User: What chemical problem does this site pose for a binder?

Advisor: The target, a plasmid stabilization system protein from Cyanophyceae, presents strands and loops where hydrophobic side chains lie among charges of both signs. A binder has to cover the greasy parts without burying an unpartnered charge. The structures and outcomes discussed here are computed predictions that no measurement has verified.

User: The binder is a nanobody, and both chains are numbered sequentially.

Target: MQPDDQVRIINALDTLVKDFTGLDIKSLKGRPELRLRVGKYRVLFIEDKDNQLYVIAAIGSRGDVYK

Starting nanobody: QVQLVESGGGLVQAGGSLRLSCAVSGRPSLILATGWFRQAPGKEREFVAGIYVLKGKTYVADSAKGRFTISRDNAKNSVYLQMDSLKPEDTALYYCAALDSVPKNLEDLGRGYAYWGQGTQVTVSS

Structure prediction before any mutation:
């Protein structure tokens, strides 16, 4: 993962915590995770409402993240 | 595919209350935002209230602020609009709309490829 891509993902995760509106978020069929798209990368996450946090389940490219 | 069915409309006296329901079926887990819009005869459809799935964040239009409350029941895959202190000006066909993404503003939920119900009539008499 290139350094610029790491920075973009970190910034997107910070935005997710601060203000999730406007991020490219989709639900997934047959899985409980939501998917945040950051360029060519995908972040799979779950909202833990009881602890008021997001749990990151996976980060990777489109082809790799769902394995 | 996602289907939306509104219910709970009817005739009510000014100052009264109604609770609208929007049942989401098909693939309800795909929905990330839901909202209510209304259209009176001869007027443009206008946003009333909306709710994001994430954090349950809501927004209510100024015309309904303090009188209407939107809520979501995950177990029933349903979204509700509690309408109190109703006025004749609230008379309209009320539509539920839903989106499988996270819009920047809930007022824009109904643009693009949102899913729509057929509507439920609310009539408020003087």
């Amino acid at each position: 993962m290139q350094p610029d891509d790491q920075v973009r993902i970190i910034n997107a995760l910070d935005t997710l915590v601060k203000d999730f509106t406007g991020l490219d978020i989709k639900s997934l069929k047959g899985r409980p995770e939501l998917r945040l798209r950051v360029g060519k990368y995908r972040v799979l996450f779950i909202e833990d409402k009881d602890n008021q946090l997001y749990v990151i389940a996976a980060i990777g490219s489109r082809g790799d993240v769902y394995k | 595919q996602v289907q939306l069915v509104e219910s709970g409309g009817g005739l009510v006296q000014a100052g009264g209350s109604l609770r609208l329901s929007c049942a989401v079926s098909g693939r309800p887990s795909l929905i990330l935002a839901t909202g209510w819009f209304r259209q009176a005869p001869g007027k443009e459809r206008e946003f009333v209230a909306g709710i994001y799935v994430l954090k349950g964040k809501t927004y209510v239009a100024d015309s309904a602020k303090g009188r209407f409350t939107i809520s979501r029941d995950n177990a029933k895959n349903s979204v509700y609009l509690q309408m109190d202190s109703l006025k004749p000006e609230d008379t309209a066909l009320y539509y539920c709309a839903a989106l499988d993404s996270v819009p920047k503003n809930l007022e824009d939920l109904g643009r693009g490829y949102a899913y729509w119900g057929q509507g439920t009539q609310v009539t408020v008499s003087s």

Each variant is compared with the reference, the best design so far. What does p.Ser29Val/p.Tyr113Glu do?

Advisor: Computed binding goes up, and both substitutions enter the reference. In CDR1, Val29 rests against target Ser27, which serine only grazed. Neither residue at CDR3 position 113 holds a steady contact. Backbone hydrogen bonds also appear from binder Pro28 to target Gly30 and from binder Asp100 to target Ser27. Neither substitution can be credited alone.

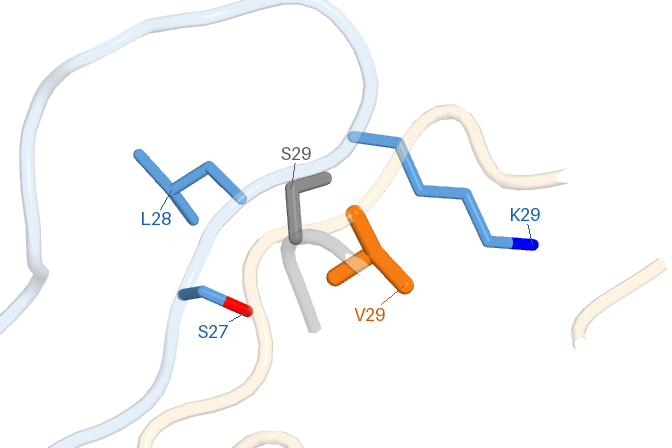
The p.Ser29Val substitution, old side chain gray and new orange, with target Ser27, Leu28 and Lys29 in blue. Throughout, dashed lines are the polar contacts of just the one model drawn; the text counts only contacts that most of the models share.

User: What about p.Asp100Ser in CDR3?

Advisor: The predicted effect is strongly negative, and the nanobody cannot be placed with confidence. Asp100 bonds to target Ser27 through its backbone, which serine could also offer, so these contacts do not explain the drop.

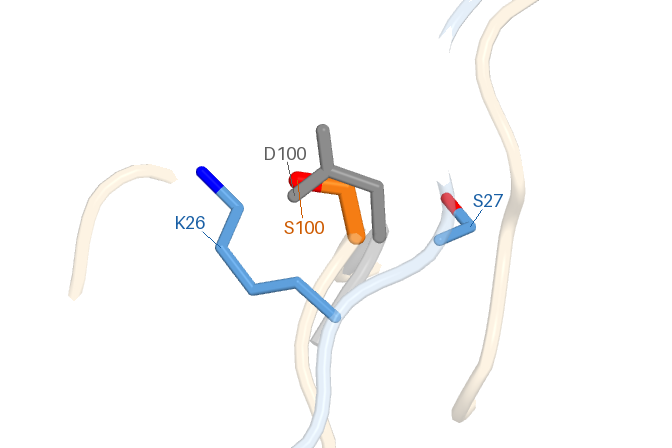
The p.Asp100Ser variant laid onto the reference pose, beside target Lys26 and Ser27.

User: And p.Leu54Phe/p.Pro103Ser?

Advisor: It is far inferior by the score, with no reliable pose. CDR2 Leu54 nestles against target Phe20, Leu34 and Glu47, where a ring may be too bulky. CDR3 Pro103 only brushes target Thr21, but replacing it could loosen the loop.

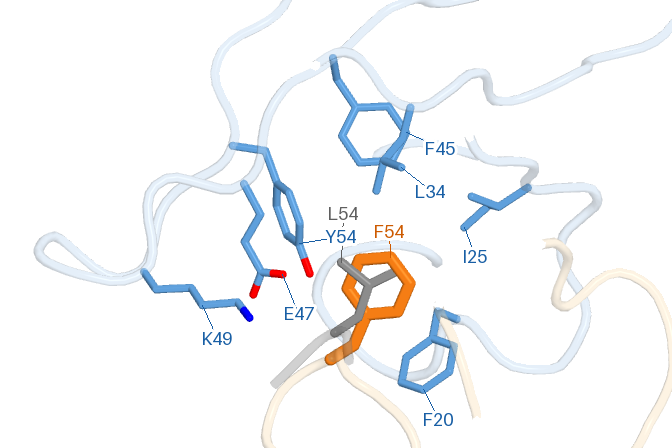
The p.Leu54Phe substitution among target Phe20, Leu34 and Glu47.

User: How does p.Asp100Tyr/p.Lys104Asn fare?

Advisor: Computed binding falls sharply, and the placement is uncertain. In the reference, Asp100 bonds to target Ser27 and Lys104 skims target Thr21. Both substitutions remove a charge from CDR3, and either could be responsible.

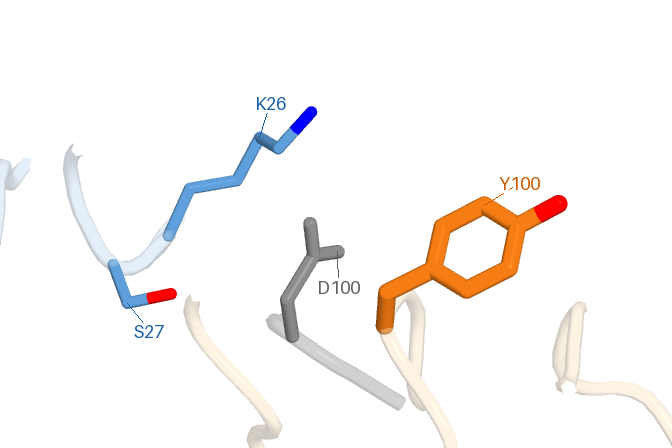
The p.Asp100Tyr substitution laid onto the reference pose, near target Lys26 and Ser27.

User: What follows from p.Lys55Trp/p.Val102Ile?

Advisor: The predicted effect is large and negative. CDR2 Lys55 hydrogen-bonds to the backbone of target Val17, lies against target Phe20 and Tyr54, and bonds to target Glu47 through its own backbone. Tryptophan keeps Phe20 and hydrogen-bonds to Tyr54, but loses Val17 and Glu47. Binder Val53 also lets go of target Lys49, and binder Leu54 of target Phe20 and Leu34. CDR3 Ile102 retains valine's contacts with target Phe20 and Ile25, so the likelier cause is tryptophan displacing CDR2.

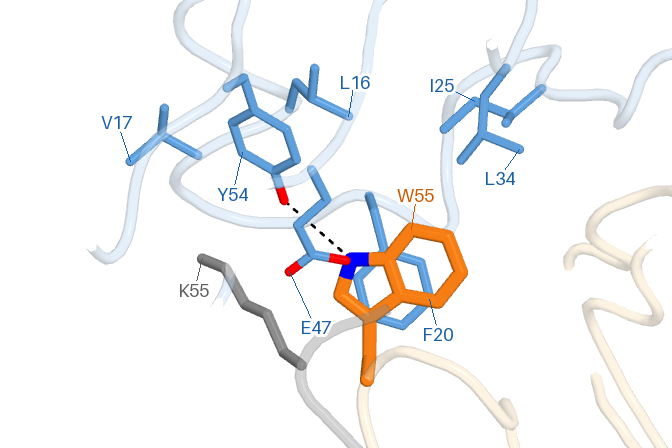
The p.Lys55Trp substitution with target Val17, Phe20, Glu47 and Tyr54.

User: And p.Lys55Ser?

Advisor: Computed binding drops steeply, leaving no trustworthy pose. This substitution isolates Lys55. Serine is presumably too short to lie along target Phe20 and still reach the backbone of target Val17.

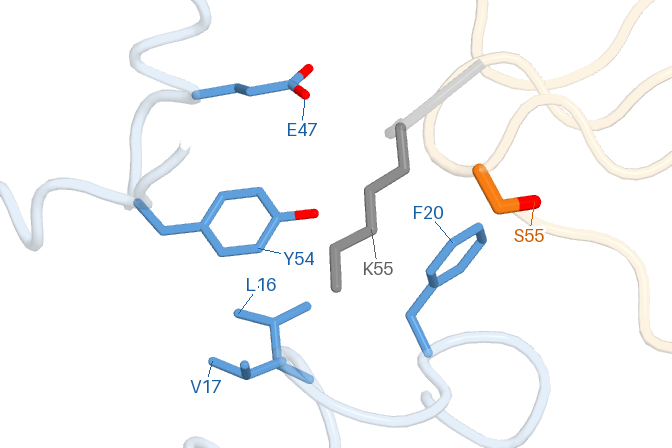
The p.Lys55Ser substitution near target Val17, Phe20 and Tyr54.

User: What happens with p.Ser101Gly/p.Lys104Leu in CDR3?

Advisor: By the score, it is much inferior. Ser101 leans on target Lys26, whereas glycine only grazes Lys26 and Ile25. Yet Leu104 sits more closely against target Thr21 than lysine does, and binder Asp100 gains a salt bridge to Lys26. The contacts leave so large a loss unexplained.

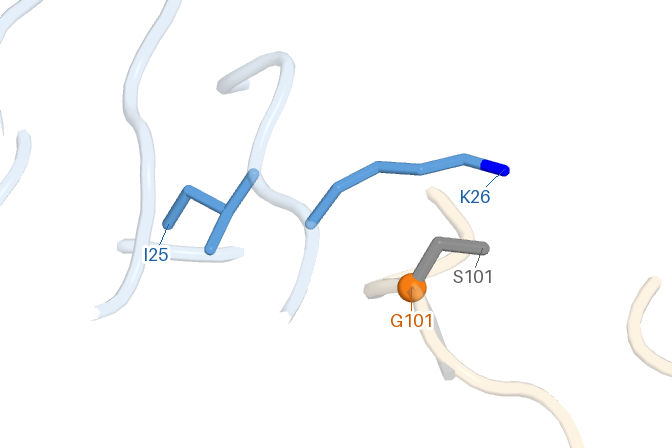
The p.Ser101Gly substitution beside target Ile25 and Lys26.

User: What about p.Tyr52Asn/p.Val53Tyr in CDR2?

Advisor: The predicted effect is heavily negative, with the pose in doubt. Tyr52 covers target Phe20 and Thr21, and the Val53 backbone bonds to target Lys49. Asparagine offers much less surface for packing, while a ring at 53 could crowd the loop.

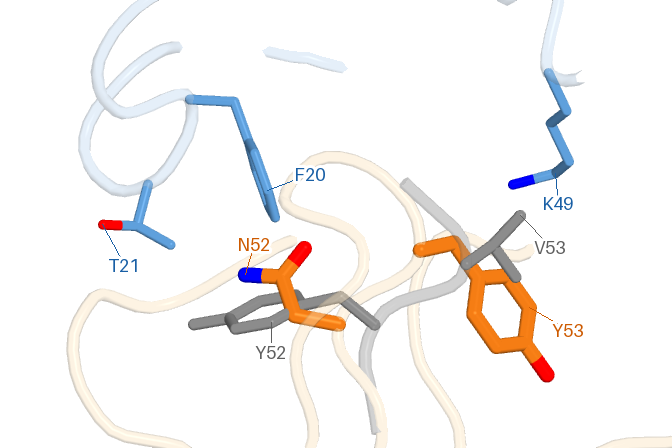
The p.Tyr52Asn/p.Val53Tyr variant laid onto the reference pose, with target Phe20, Thr21 and Lys49.

User: And p.Pro28Ile/p.Leu30Tyr in CDR1?

Advisor: Computed binding goes down. Tyr30 keeps leucine's backbone bond to target Ser27 and adds packing against Ser27 and target Pro32. Ile28, however, loses proline's contact with target Lys29 and its backbone bond to target Gly30, which may outweigh the added surface.

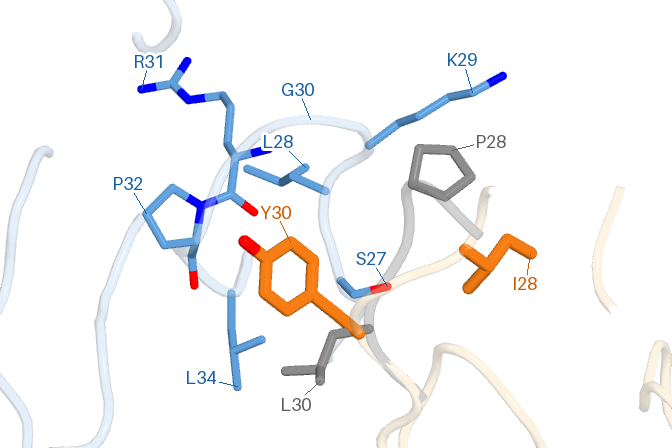
The p.Pro28Ile/p.Leu30Tyr substitutions near target Ser27, Lys29, Gly30 and Pro32.

User: How does p.Leu54Ile/p.Ser101Met compare?

Advisor: It is far inferior by the score, and no dependable pose emerges. Isoleucine branches closer to the backbone than leucine and may fit poorly among target Phe20, Leu34 and Glu47. Methionine could equally be too large where Ser101 meets target Lys26.

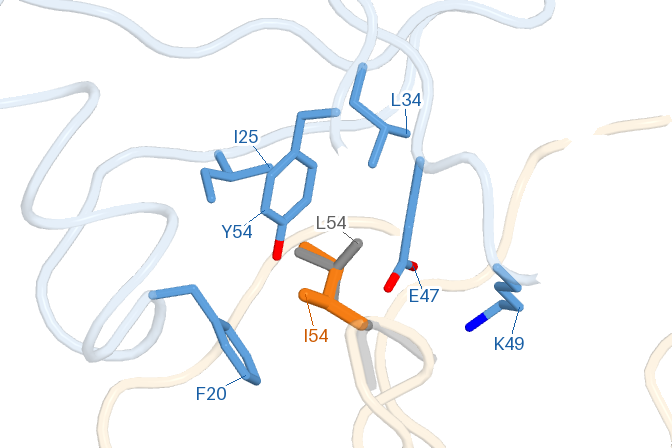
The p.Leu54Ile substitution among target Phe20, Leu34 and Glu47.

User: What does p.Leu30Arg/p.Val53Leu do?

Advisor: Its predicted effect is negative. Arg30 keeps the backbone bond to target Ser27 and forms a salt bridge with target Glu47, but approaches the like charge of target Lys49. Leu53 loses valine's backbone bond to Lys49, while binder Lys55 releases Glu47 and binder Lys57 leaves target Phe20. One new ion pair apparently cannot offset a loosened CDR2.

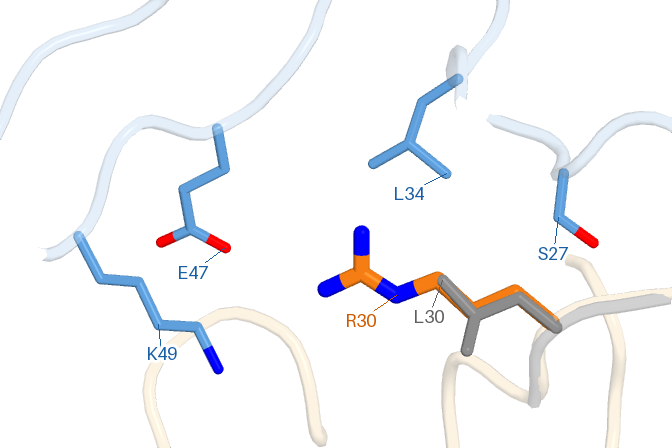
The p.Leu30Arg substitution with target Ser27, Glu47 and Lys49.

User: And p.Leu30Pro/p.Tyr52Arg?

Advisor: Computed binding goes far down, without a convincing pose. Proline constrains the backbone where Leu30 bonds to target Ser27, and arginine puts a charge where Tyr52 covers target Phe20 and Thr21. Either could do the damage.

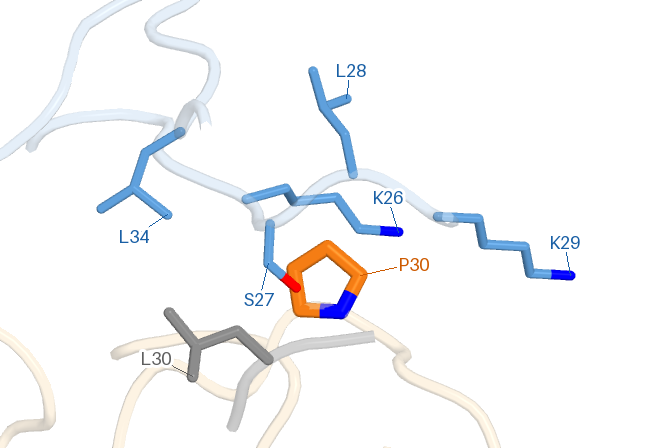
The p.Leu30Pro substitution laid onto the reference pose, near target Lys26, Ser27 and Leu34.

User: What about p.Gly56Asp in CDR2?

Advisor: It is superior by the score and becomes the reference. Glycine has no lasting contact, whereas aspartate forms a salt bridge with target Lys49. Binder Arg72, in the framework, now lies near that lysine too, but the new attraction seems to outweigh any repulsion. The gain belongs to this single substitution.

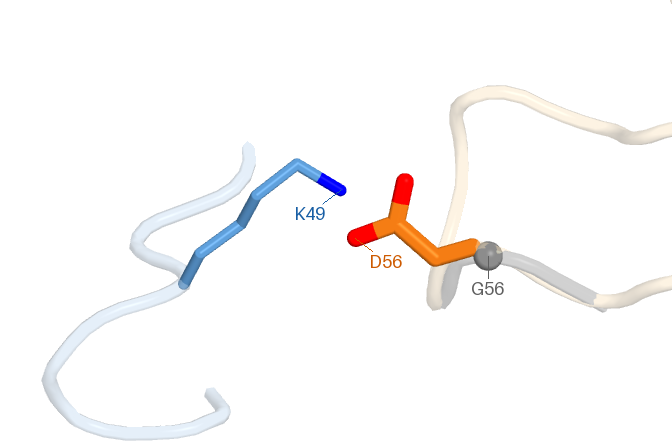
The p.Gly56Asp substitution beside target Lys49.

User: How does p.Leu54Arg/p.Asp100Glu fare?

Advisor: The predicted effect is severely negative, and the placement is unreliable. Arginine might reach target Glu47, but would bring a charge against target Phe20 and Leu34, where leucine packs. Glutamate keeps the charge of Asp100 and lengthens its side chain near target Ser27. Their shares cannot be separated here.

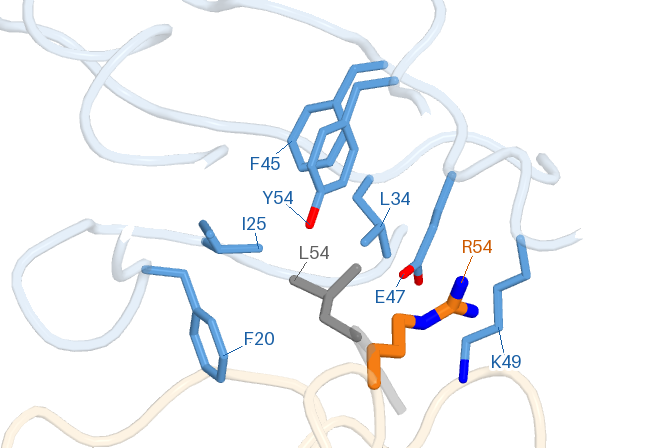
The p.Leu54Arg substitution among target Phe20, Leu34 and Glu47.

User: And p.Leu32Phe/p.Leu54Asn?

Advisor: Computed binding plunges, and the pose is unresolved. CDR1 Leu32 sits against target Ile25, Lys26, Ser27 and Leu34, and binder Leu54 shares Leu34. Enlarging one leucine and making the other polar probably disrupts this hydrophobic cluster.

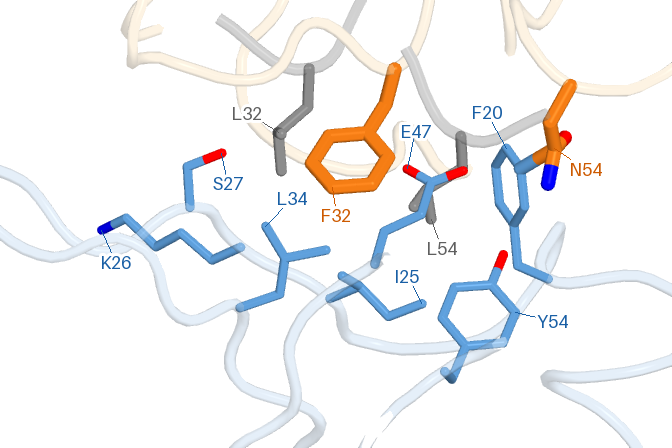
The p.Leu32Phe/p.Leu54Asn substitutions around target Phe20, Ile25 and Leu34.

User: What comes of p.Asp100Glu/p.Val102Ser?

Advisor: The variant is inferior by the score. Glu100 preserves the backbone bonds to target Ser27, and binder Lys57 gains a salt bridge to target Asp19. Ser102 keeps valine's backbone bond to target Ile25 but loses its packing on Phe20 and Ile25, a plausible cause. Since a pose survives with Glu100, Arg54 looks the likelier culprit in the earlier pairing.

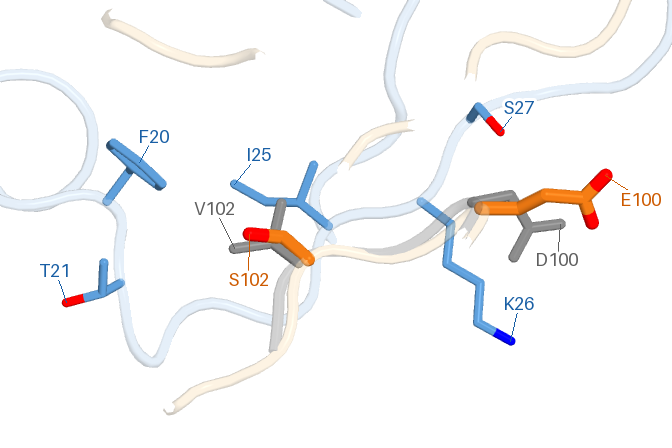
The p.Asp100Glu/p.Val102Ser substitutions with target Phe20, Ile25 and Ser27.

User: And p.Val29Ser/p.Ser101Gly?

Advisor: Computed binding rises, making this the reference. Val29 by now only grazes target Ser27, and the restored serine bonds to it through its backbone. Gly101 gives up serine's packing on target Lys26 and just brushes Ile25. Binder Asp100 now lies against Lys26 and forms a salt bridge with it, while binder Lys57 pairs with target Asp19. In exchange, target Ser27 loses a backbone bond each from binder Leu30 and Asp100, along with packing from binder Leu32.

Both variants containing Gly101 show the Asp100 salt bridge, so glycine may make room for it. Their opposite outcomes cast suspicion on Leu104 in the earlier one, though they also differ at positions 29 and 56.

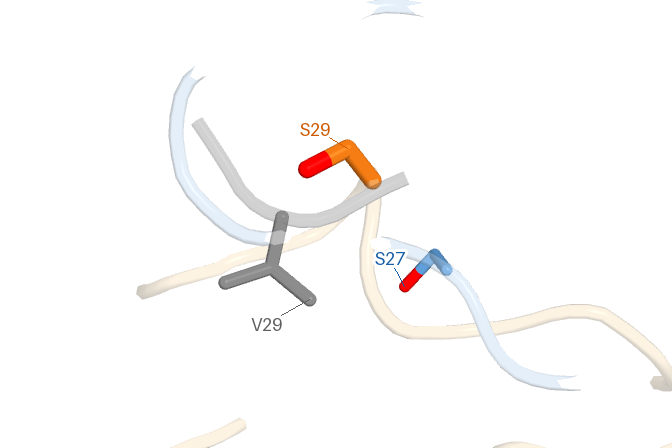
The p.Val29Ser substitution beside target Ser27.

User: Which design is best overall?

Advisor: This latest one, carrying p.Gly56Asp/p.Ser101Gly/p.Tyr113Glu relative to the start. It is far superior to the start by the score, and its interface is predicted with confidence.

Final nanobody: QVQLVESGGGLVQAGGSLRLSCAVSGRPSLILATGWFRQAPGKEREFVAGIYVLKDKTYVADSAKGRFTISRDNAKNSVYLQMDSLKPEDTALYYCAALDGVPKNLEDLGRGEAYWGQGTQVTVSS

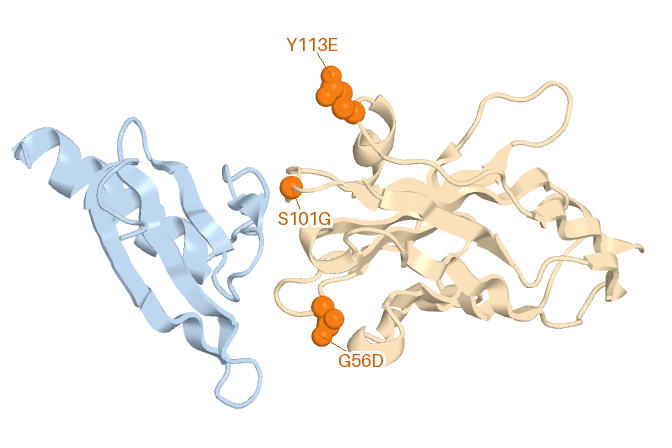
The final complex, target pale blue and binder pale orange, with side chains that differ from the start as orange spheres.

User: What does this target want from a binder?

Advisor: The predictions favor close hydrophobic cover of target Phe20, Ile25 and Leu34, supplied by an aromatic at binder position 52, leucines at 32 and 54, and valine at 102. Most substitutions there come in pairs, so individual requirements remain inferences. Lys55 has direct support, and appears to need both its long chain and its amine to pack on Phe20 and reach the target Val17 backbone.

Around this core, they favor complementary charges: binder Asp56 with target Lys49, binder Asp100 with target Lys26, and binder Lys57 and Lys104 with target Asp19. Glycine suits binder position 101 in the final context, while Glu113 has no demonstrated role of its own.

They disfavor replacing binder Leu54 or Lys55, removing the acid at 100, stripping hydrophobic surface from 52 or 102, and gaining a peripheral contact at the expense of CDR2's hold on the target.